Scientist: The target is the ferric uptake regulation protein, with this sequence: MAKPIMQRLQAQGVRLTDQRRTIAAVLEDADDHPDVEELHARANARDARISLATVYRTVKLFQEAGILDRLEFGDGRARFEDSQRAHHDHLIDMDTGEVIEFIDPDIEALQEKIARRLGYRLEGHRLELLGRKIKD

The starting minibinder is: SAERRRRRIRRRFRRRLDKVLEEYEAKFNRLYDLLEEAKAEGGEGSEERIRLLKEQMEALDREANAEVRDLLAEYEREMEEVDREEQ

Folding the sequences together gives this model.
């Protein structure tokens, strides 16, 4: 069973204020991939004192502690997810920034085949596809 | 190209933002540690020192937020200009 974000942050020795705890709770409740502006809006709704700078600092700390993964794409909008979330690959719409989750068994099998051919047992991977919606 | 200009604008914004955040994290950590020390000491006068330290941390946050907002405003203006020129 995955440990709550708060427990993992405490284990890493992160300095936790009430505001950082609120941001951790927002991230714990998220089932999507919010960017900083979305995180700020949700956190500010719970505690109006939480500034945008505090959110930026907090996600950077959580990422450095290995609690959050940063999803990057070409338009500069970084999105965040819990590093212990169940595995999914990501397709990022370069025009809208939408993140589409998928799992493809053929991709998984090929990745294992390549790793084995190189003499490795695959212990994990990260795959991010960048694309634009096909028109007509 | 517009995409190359957008990438340059994003890199500059990210670099400047990282500098602001790094500088403020160092100051925050110092104040946080002093605040925790004051809580641990307790006794007469500790409540006033805790209050003053919290006020200093709030002032630091206001300064950092102003800098972040200024960087975002500049970033948004530059991106809007690229969008208009592409039109």
């Amino acid at each position: 069973m995955a440990k709550p974000i708060m427990q993992r942050l405490q284990a890493q020795g992160v300095r936790l204020t009430d505001q950082r705890r609120t941001i951790a709770a927002v991230l714990e409740d998220a089932d999507d991939h919010p960017d900083v502006e979305e995180l700020h809006a949700r956190a500010n709704a719970r505690d109006a004192r939480i500034s945008l700078a505090t959110v930026y600092r907090t996600v950077k700390l959580f990422q450095e502690a290995g609690i959050l993964d940063r999803l990057e794409f070409g338009d500069g909008r970084a999105r965040f997810e819990d590093s212990q979330r169940a595995h999914h690959d990501h397709l990022i719409d370069m025009d809208t920034g939408e993140v589409i989750e998928f799992i493809d068994p053929d991709i998984e099998a090929l990745q294992e085949k390549i790793a084995r051919r190189l003499g490795y047992r695959l212990e994990g991977h990260r795959l991010e596809l960048l694309g634009r919606k096909i028109k007509d | 190209s517009a995409e190359r200009r957008r990438r340059r604008i994003r890199r500059r914004f990210r670099r400047r933002l990282d500098k602001v955040l790094e500088e403020y994290e160092a100051k925050f950590n110092r104040l946080y540690d002093l605040l925790e020390e004051a809580k641990a000491e307790g006794g007469e006068g500790s409540e006033e020192r805790i209050r003053l330290l919290k006020e200093q941390m709030e002032a630091l946050d206001r300064e950092a937020n102003a800098e972040v907002r200024d960087l975002l405003a500049e970033y948004e203006r530059e991106m809007e200009e690229v969008d208009r020129e592409e039109q």

Colleague: All structures and effects on binding here are computed, not measured.

Scientist: What happens with p.Phe28Leu and p.Asn29Thr, both in the binder's first helix?

Colleague: Predicted binding is far weaker than for the starting design, which remains the incumbent. There, Phe28 rests against target Thr17 and Arg20, and Asn29 against target Arg15. The variant has no reliable placement on the target. Leucine may cover that surface less well than a flat aromatic ring, but either substitution could be responsible.

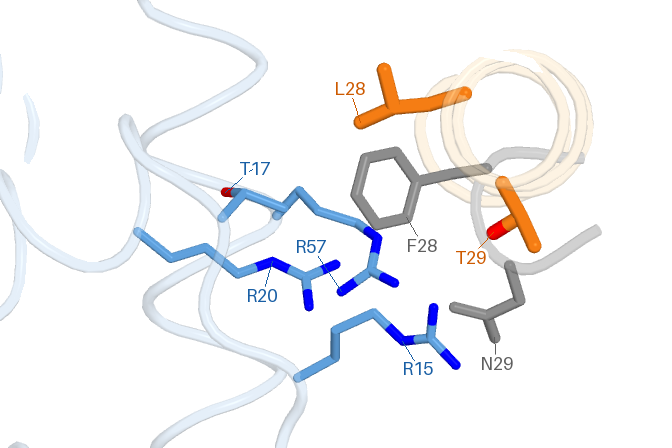
The substitutions p.Phe28Leu and p.Asn29Thr, with old side chains in gray, new ones in orange, and target Arg15, Thr17, Arg20 and Arg57 in blue. The close-ups each come from a single predicted structure, whose polar contacts are dashed; the text counts only contacts that most of the models share.

Scientist: How about p.Asp33Thr in the first helix with p.Ala64Gln in the second?

Colleague: Computed binding goes down sharply, leaving no trustworthy bound structure. Asp33 forms a salt bridge with target Arg15, which neutral threonine cannot keep. Ala64 just grazes target Ala53 and Arg57, and the longer glutamine may not fit there.

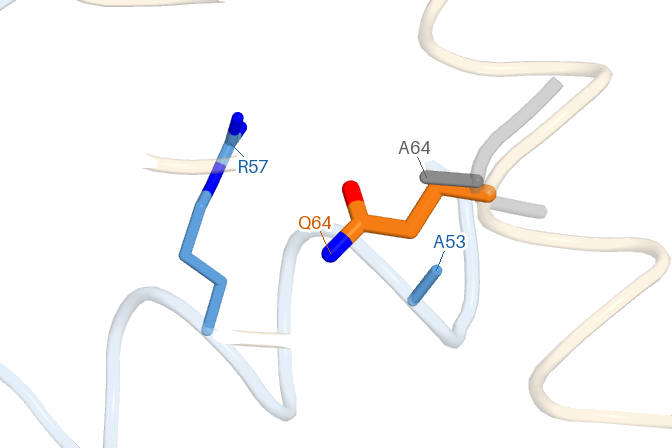
The substitution p.Ala64Gln beside target Ala53 and Arg57.

Scientist: And p.Asp61His with p.Leu72Phe, both in the second helix?

Colleague: This variant is expected to be a much weaker binder. In the incumbent, Asp61 hydrogen-bonds to target Ser51 and Thr54 and pairs with target Arg57, while Leu72 lies against target Leu52. Histidine lacks the negative charge and phenylalanine adds bulk. Either could disturb the fit, though the variant's position is too uncertain to show how.

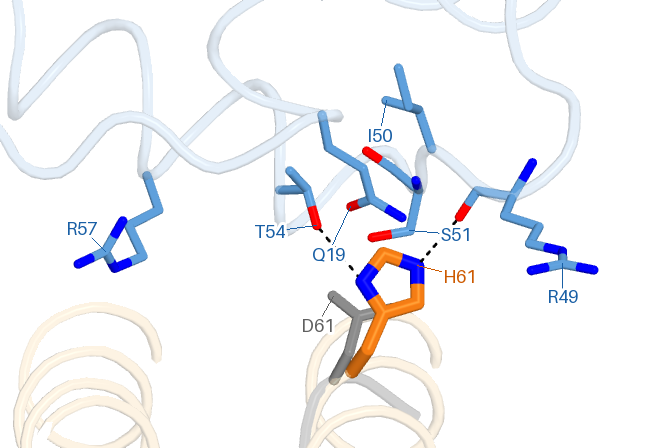
The substitution p.Asp61His among target residues including Ser51, Thr54 and Arg57.

Scientist: What does p.Ala64Gly do alone?

Colleague: It is expected to reduce affinity. Glycine keeps alanine's faint contact with target Ala53 but loses the one with Arg57. Nearby hydrogen bonds also disappear, from binder Asp61 to target Ser51 and from binder Asn65 to the backbone of target Ala53. Glycine makes helices more flexible, so alanine may help hold those neighbors in place.

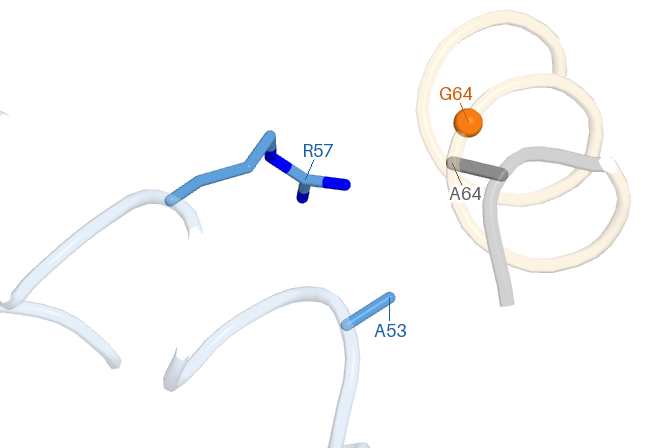
The substitution p.Ala64Gly with target Ala53 and Arg57.

Scientist: What about p.Arg14Gln, in the first helix?

Colleague: The modelled interface improves, and this variant becomes the incumbent. Arg14 sits close to target Arg70, putting like charges together, whereas Gln14 is neutral and only brushes that residue. The likely benefit is relief from repulsion, using a side chain that is still polar and comfortable in a helix.

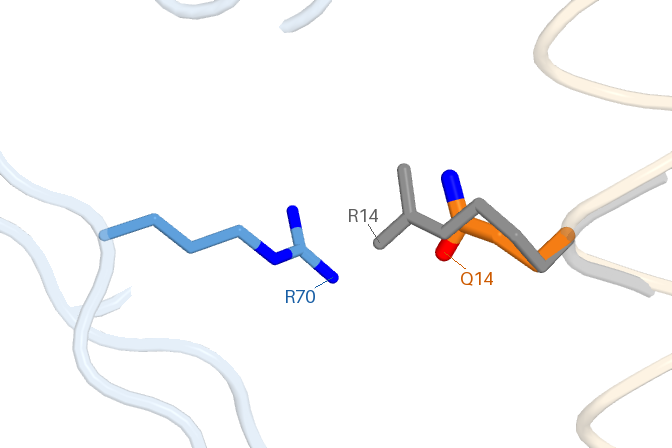
The substitution p.Arg14Gln next to target Arg70.

Scientist: With Gln14 carried forward, how do p.Phe13Leu and p.Glu25Gln fare?

Colleague: Predicted binding is much weaker, and no convincing complex emerges. Phe13 only skims target Tyr56, but Glu25, further along the first helix, forms salt bridges with target Arg20 and Arg57. Glutamine has nearly the same shape without the charge. That makes position 25 the likelier cause, although this pair cannot establish it.

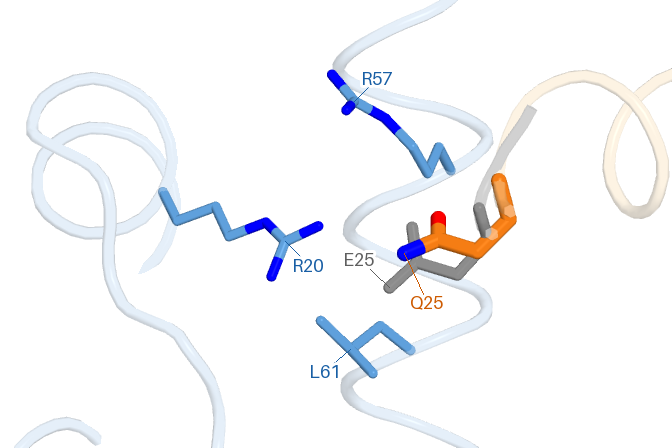
The substitution p.Glu25Gln with target Arg20, Arg57 and Leu61.

Scientist: Suppose the substitutions are p.Phe13Tyr and p.Val68Ala?

Colleague: Together they are expected to reduce affinity greatly. Val68, in the second helix, nestles against target Ala53 and Tyr56, and alanine would probably leave a gap. Tyrosine adds a hydroxyl to binder Phe13, which has only marginal contact with target Tyr56. With no dependable structure for the variant, the explanation stays tentative.

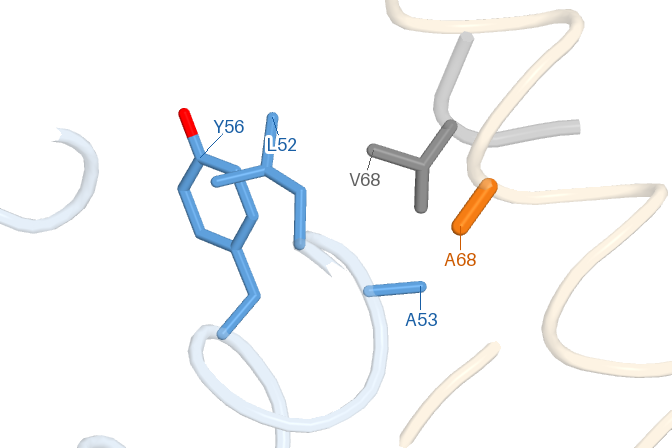
The substitution p.Val68Ala near target Leu52, Ala53 and Tyr56.

Scientist: What comes of p.Tyr24Arg with p.Asn29Asp?

Colleague: The modelled interface deteriorates severely, and the binder finds no clear position. Tyr24 leans on target Arg57, so an arginine there plausibly brings repulsion. Asn29 lies against target Arg15, where an aspartate might seem complementary, but any benefit it offers does not rescue the pair.

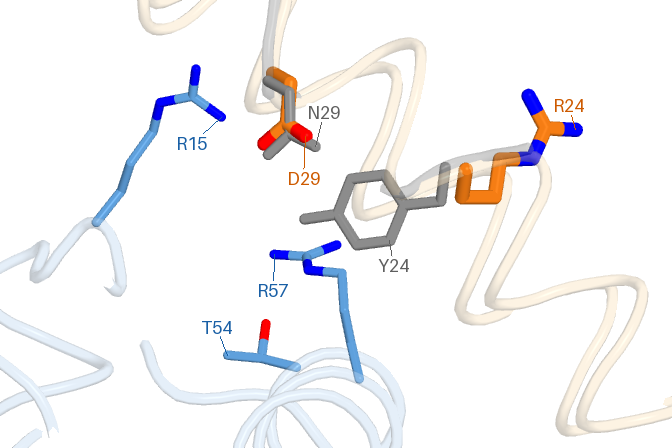
The substitutions p.Asn29Asp and p.Tyr24Arg with target Arg15, Thr54 and Arg57.

Scientist: And p.Leu21Val with p.Tyr32Gln, also in the first helix?

Colleague: Computed binding goes down steeply. Leu21 fits against target Tyr56, Arg57 and Lys60. Tyr32 contacts target Arg15 and Thr17 and hydrogen-bonds to the backbone of target Leu16. The new contacts cannot be read reliably, but valine has less reach and glutamine has no ring, so packing probably suffers at one or both sites.

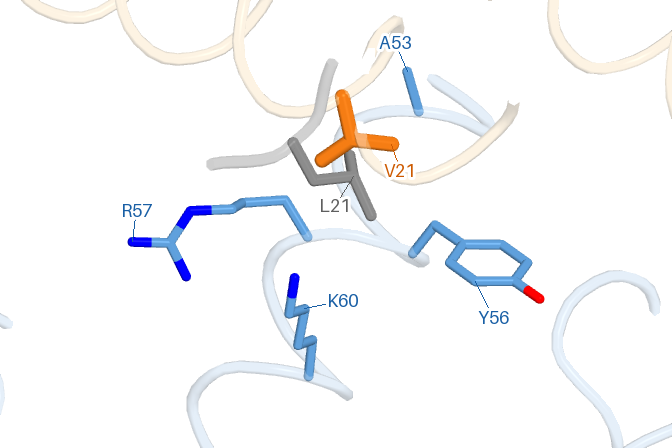
The substitution p.Leu21Val with target Ala53, Tyr56, Arg57 and Lys60.

Scientist: What is the effect of p.Glu25Lys by itself?

Colleague: The variant is expected to be a far weaker binder, with no well-defined bound arrangement. Here position 25 is isolated. The glutamate that bridges target Arg20 and Arg57 becomes a positive residue, presumably turning attraction into repulsion. The earlier variant containing Gln25 is also consistent with a need for negative charge here.

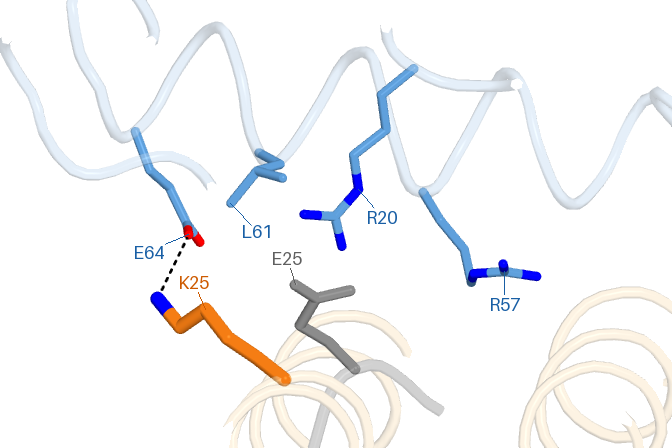
The substitution p.Glu25Lys with target Arg20, Arg57, Leu61 and Glu64.

Scientist: How does p.Glu22Gln with p.Arg69Glu compare?

Colleague: Predicted binding is weaker than the incumbent's. Glu22 lightly touches target Lys60, and Arg69, in the second helix, lies along target Leu52. Neither replacement keeps a consistent contact. The variant may lose a weak attraction to the lysine, the packing supplied by arginine's long carbon chain, or both.

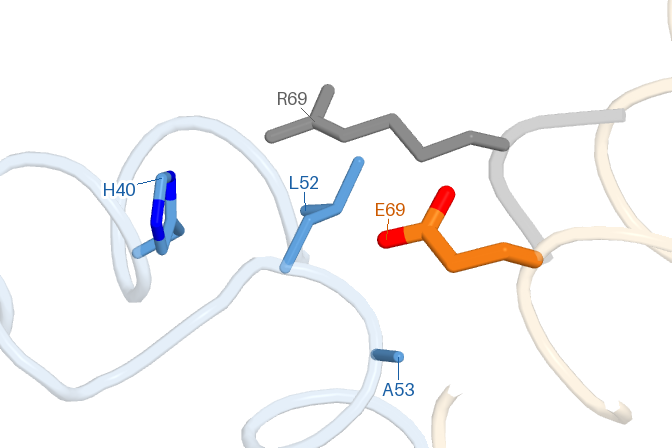
The substitution p.Arg69Glu near target His40, Leu52 and Ala53.

Scientist: What if p.Asn29Thr is paired with p.Lys39Arg?

Colleague: Computed binding goes down. Thr29 still meets target Arg15, and binder position 39 makes no lasting contact with either side chain. However, binder Tyr32 loses its hydrogen bond to the backbone of target Leu16, and binder Leu72 leaves target Leu52. Branched threonine may perturb the helix, but the contacts at the substituted sites do not explain the result.

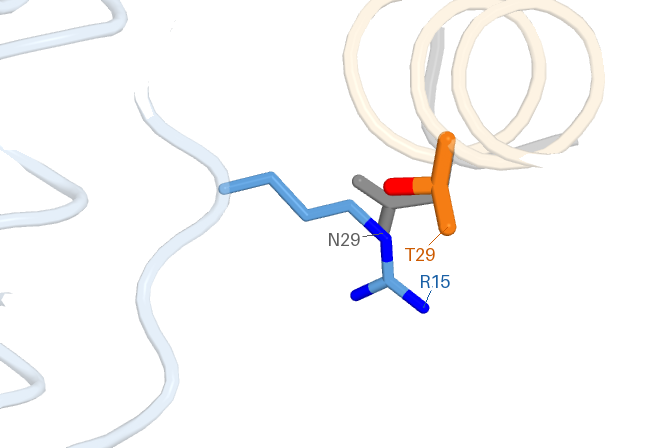
The substitution p.Asn29Thr beside target Arg15.

Scientist: What about p.Tyr24Gln with p.Val68Met?

Colleague: The pair is expected to enhance affinity, and both join Gln14 in the incumbent. Where Tyr24 simply rests on target Arg57, Gln24 hydrogen-bonds to it, a natural role for an amide oxygen. Met68 retains valine's packing with target Tyr56 but not with Ala53. Binder Asp18 also loses its salt bridge to target Lys60, and binder Leu72 its contact with target Leu52. The new hydrogen bond may outweigh these losses, but neither substitution is tested alone.

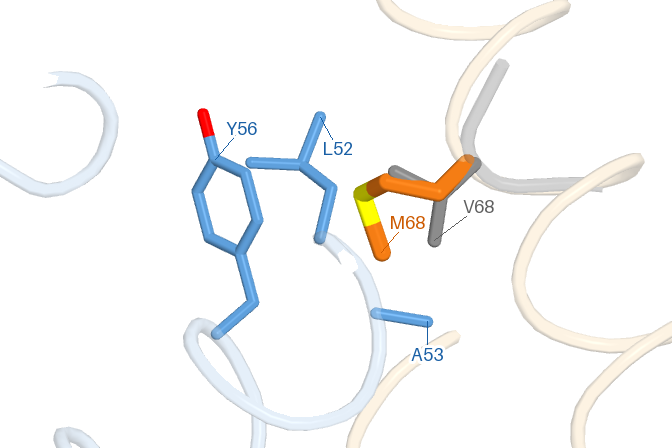
The substitution p.Val68Met with target Leu52, Ala53 and Tyr56.

Scientist: On that background, what do p.Leu21Met and p.Glu25Arg do?

Colleague: The modelled interface deteriorates greatly, and the binder shifts. Arg25 pairs with target Glu64, replacing glutamate's bridges to target Arg20 and Arg57. Met21 keeps target Arg57 but trades Tyr56 and Lys60 for Leu61. Binder Leu17 moves from target Tyr56 to Lys60, binder Phe13 settles on that tyrosine, and binder Asp18 regains its bridge to that lysine. Meanwhile, binder Tyr32 loses target Thr17, and binder Asp61 its hydrogen bond to target Ser51. New salt bridges apparently do not compensate for disrupting the original arrangement.

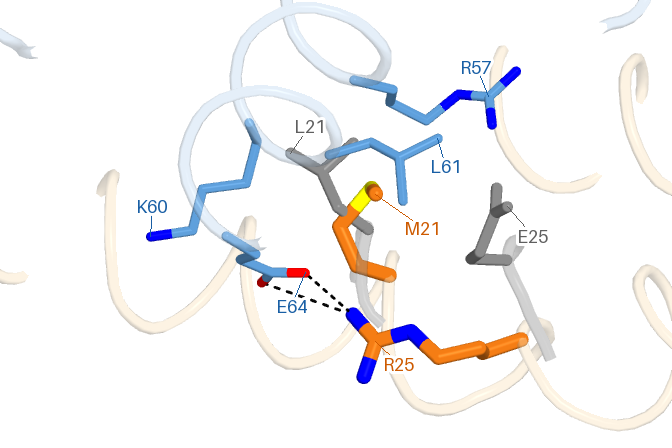
The substitutions p.Leu21Met and p.Glu25Arg, with the old binder laid onto the new pose beside target Arg57, Lys60, Leu61 and Glu64.

Scientist: And p.Asp33Arg with p.Asn65Gln?

Colleague: Predicted binding is far weaker. Asp33's salt bridge to target Arg15 disappears, and Arg33 finds no stable partner. Binder Asn29 also loses that arginine, and binder Tyr32 its backbone bond to target Leu16. In the second helix, Asn65 touches target Ser51 and hydrogen-bonds to the backbone of target Leu52 and Ala53, whereas Gln65 keeps only the Ala53 bond. Charge reversal and glutamine's extra length could both contribute.

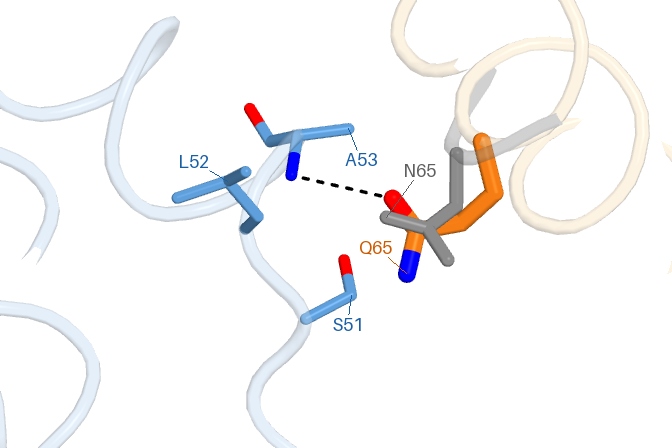
The substitution p.Asn65Gln with target Ser51, Leu52 and Ala53.

Scientist: How do p.Glu22Asp and p.Met68Val fare?

Colleague: Computed binding goes up, making this variant the incumbent. Asp22 forms a salt bridge with target Lys60, which glutamate only grazes, although it also lies near the like charge of target Glu64. Restored Val68 contacts target Ala53 as well as Tyr56, and binder Asp18 now rests against target Lys60. Better charge pairing, snugger packing or both may explain the gain.

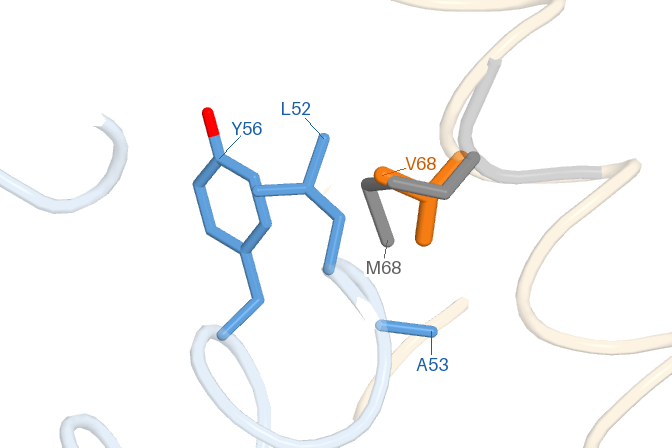
The substitution p.Met68Val with target Leu52, Ala53 and Tyr56.

Scientist: Which design is best overall?

Colleague: This incumbent, carrying p.Arg14Gln, p.Glu22Asp and p.Tyr24Gln, is expected to be a much stronger binder than the starting design. Its sequence is: SAERRRRRIRRRFQRRLDKVLDEQEAKFNRLYDLLEEAKAEGGEGSEERIRLLKEQMEALDREANAEVRDLLAEYEREMEEVDREEQ

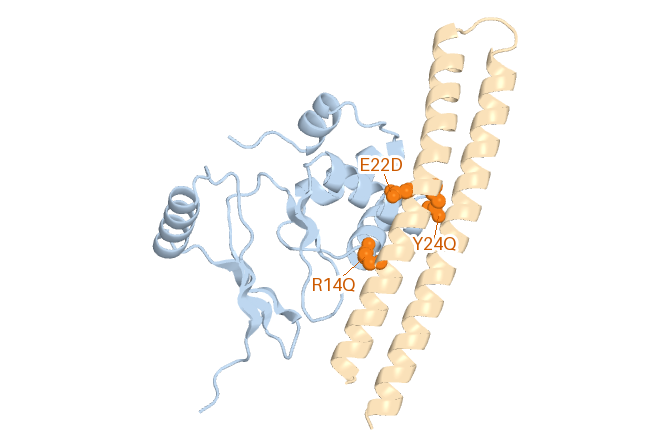
The whole final complex, with the target in pale blue, the binder in pale orange and side chains that differ from the start as orange spheres.

Scientist: So what does this target want from a binder?

Colleague: The predictions favor acidic or neutral polar side chains facing its positive residues. The clearest cases are binder Glu25 between target Arg20 and Arg57, and binder Gln14, which hydrogen-bonds to target Arg70 in the final model. Paired substitutions suggest, less firmly, binder Asp22 for target Lys60, Gln24 for target Arg57, and Asn29 and Asp33 for target Arg15.

For packing, they favor binder Leu17, Leu21 and Val68 around target Tyr56, and aromatic Phe28 and Tyr32 over the target stretch from Arg15 to Arg20. In the binder's second helix, short polar Asp61 and Asn65 supply hydrogen bonds along target Ser51 to Thr54, with alanine preferred at binder position 64 and Arg69 lying against target Leu52.

They disfavor positive charge facing the target's arginines, glycine at binder position 64 and, on the evidence of paired substitutions only, smaller side chains at the main packing positions.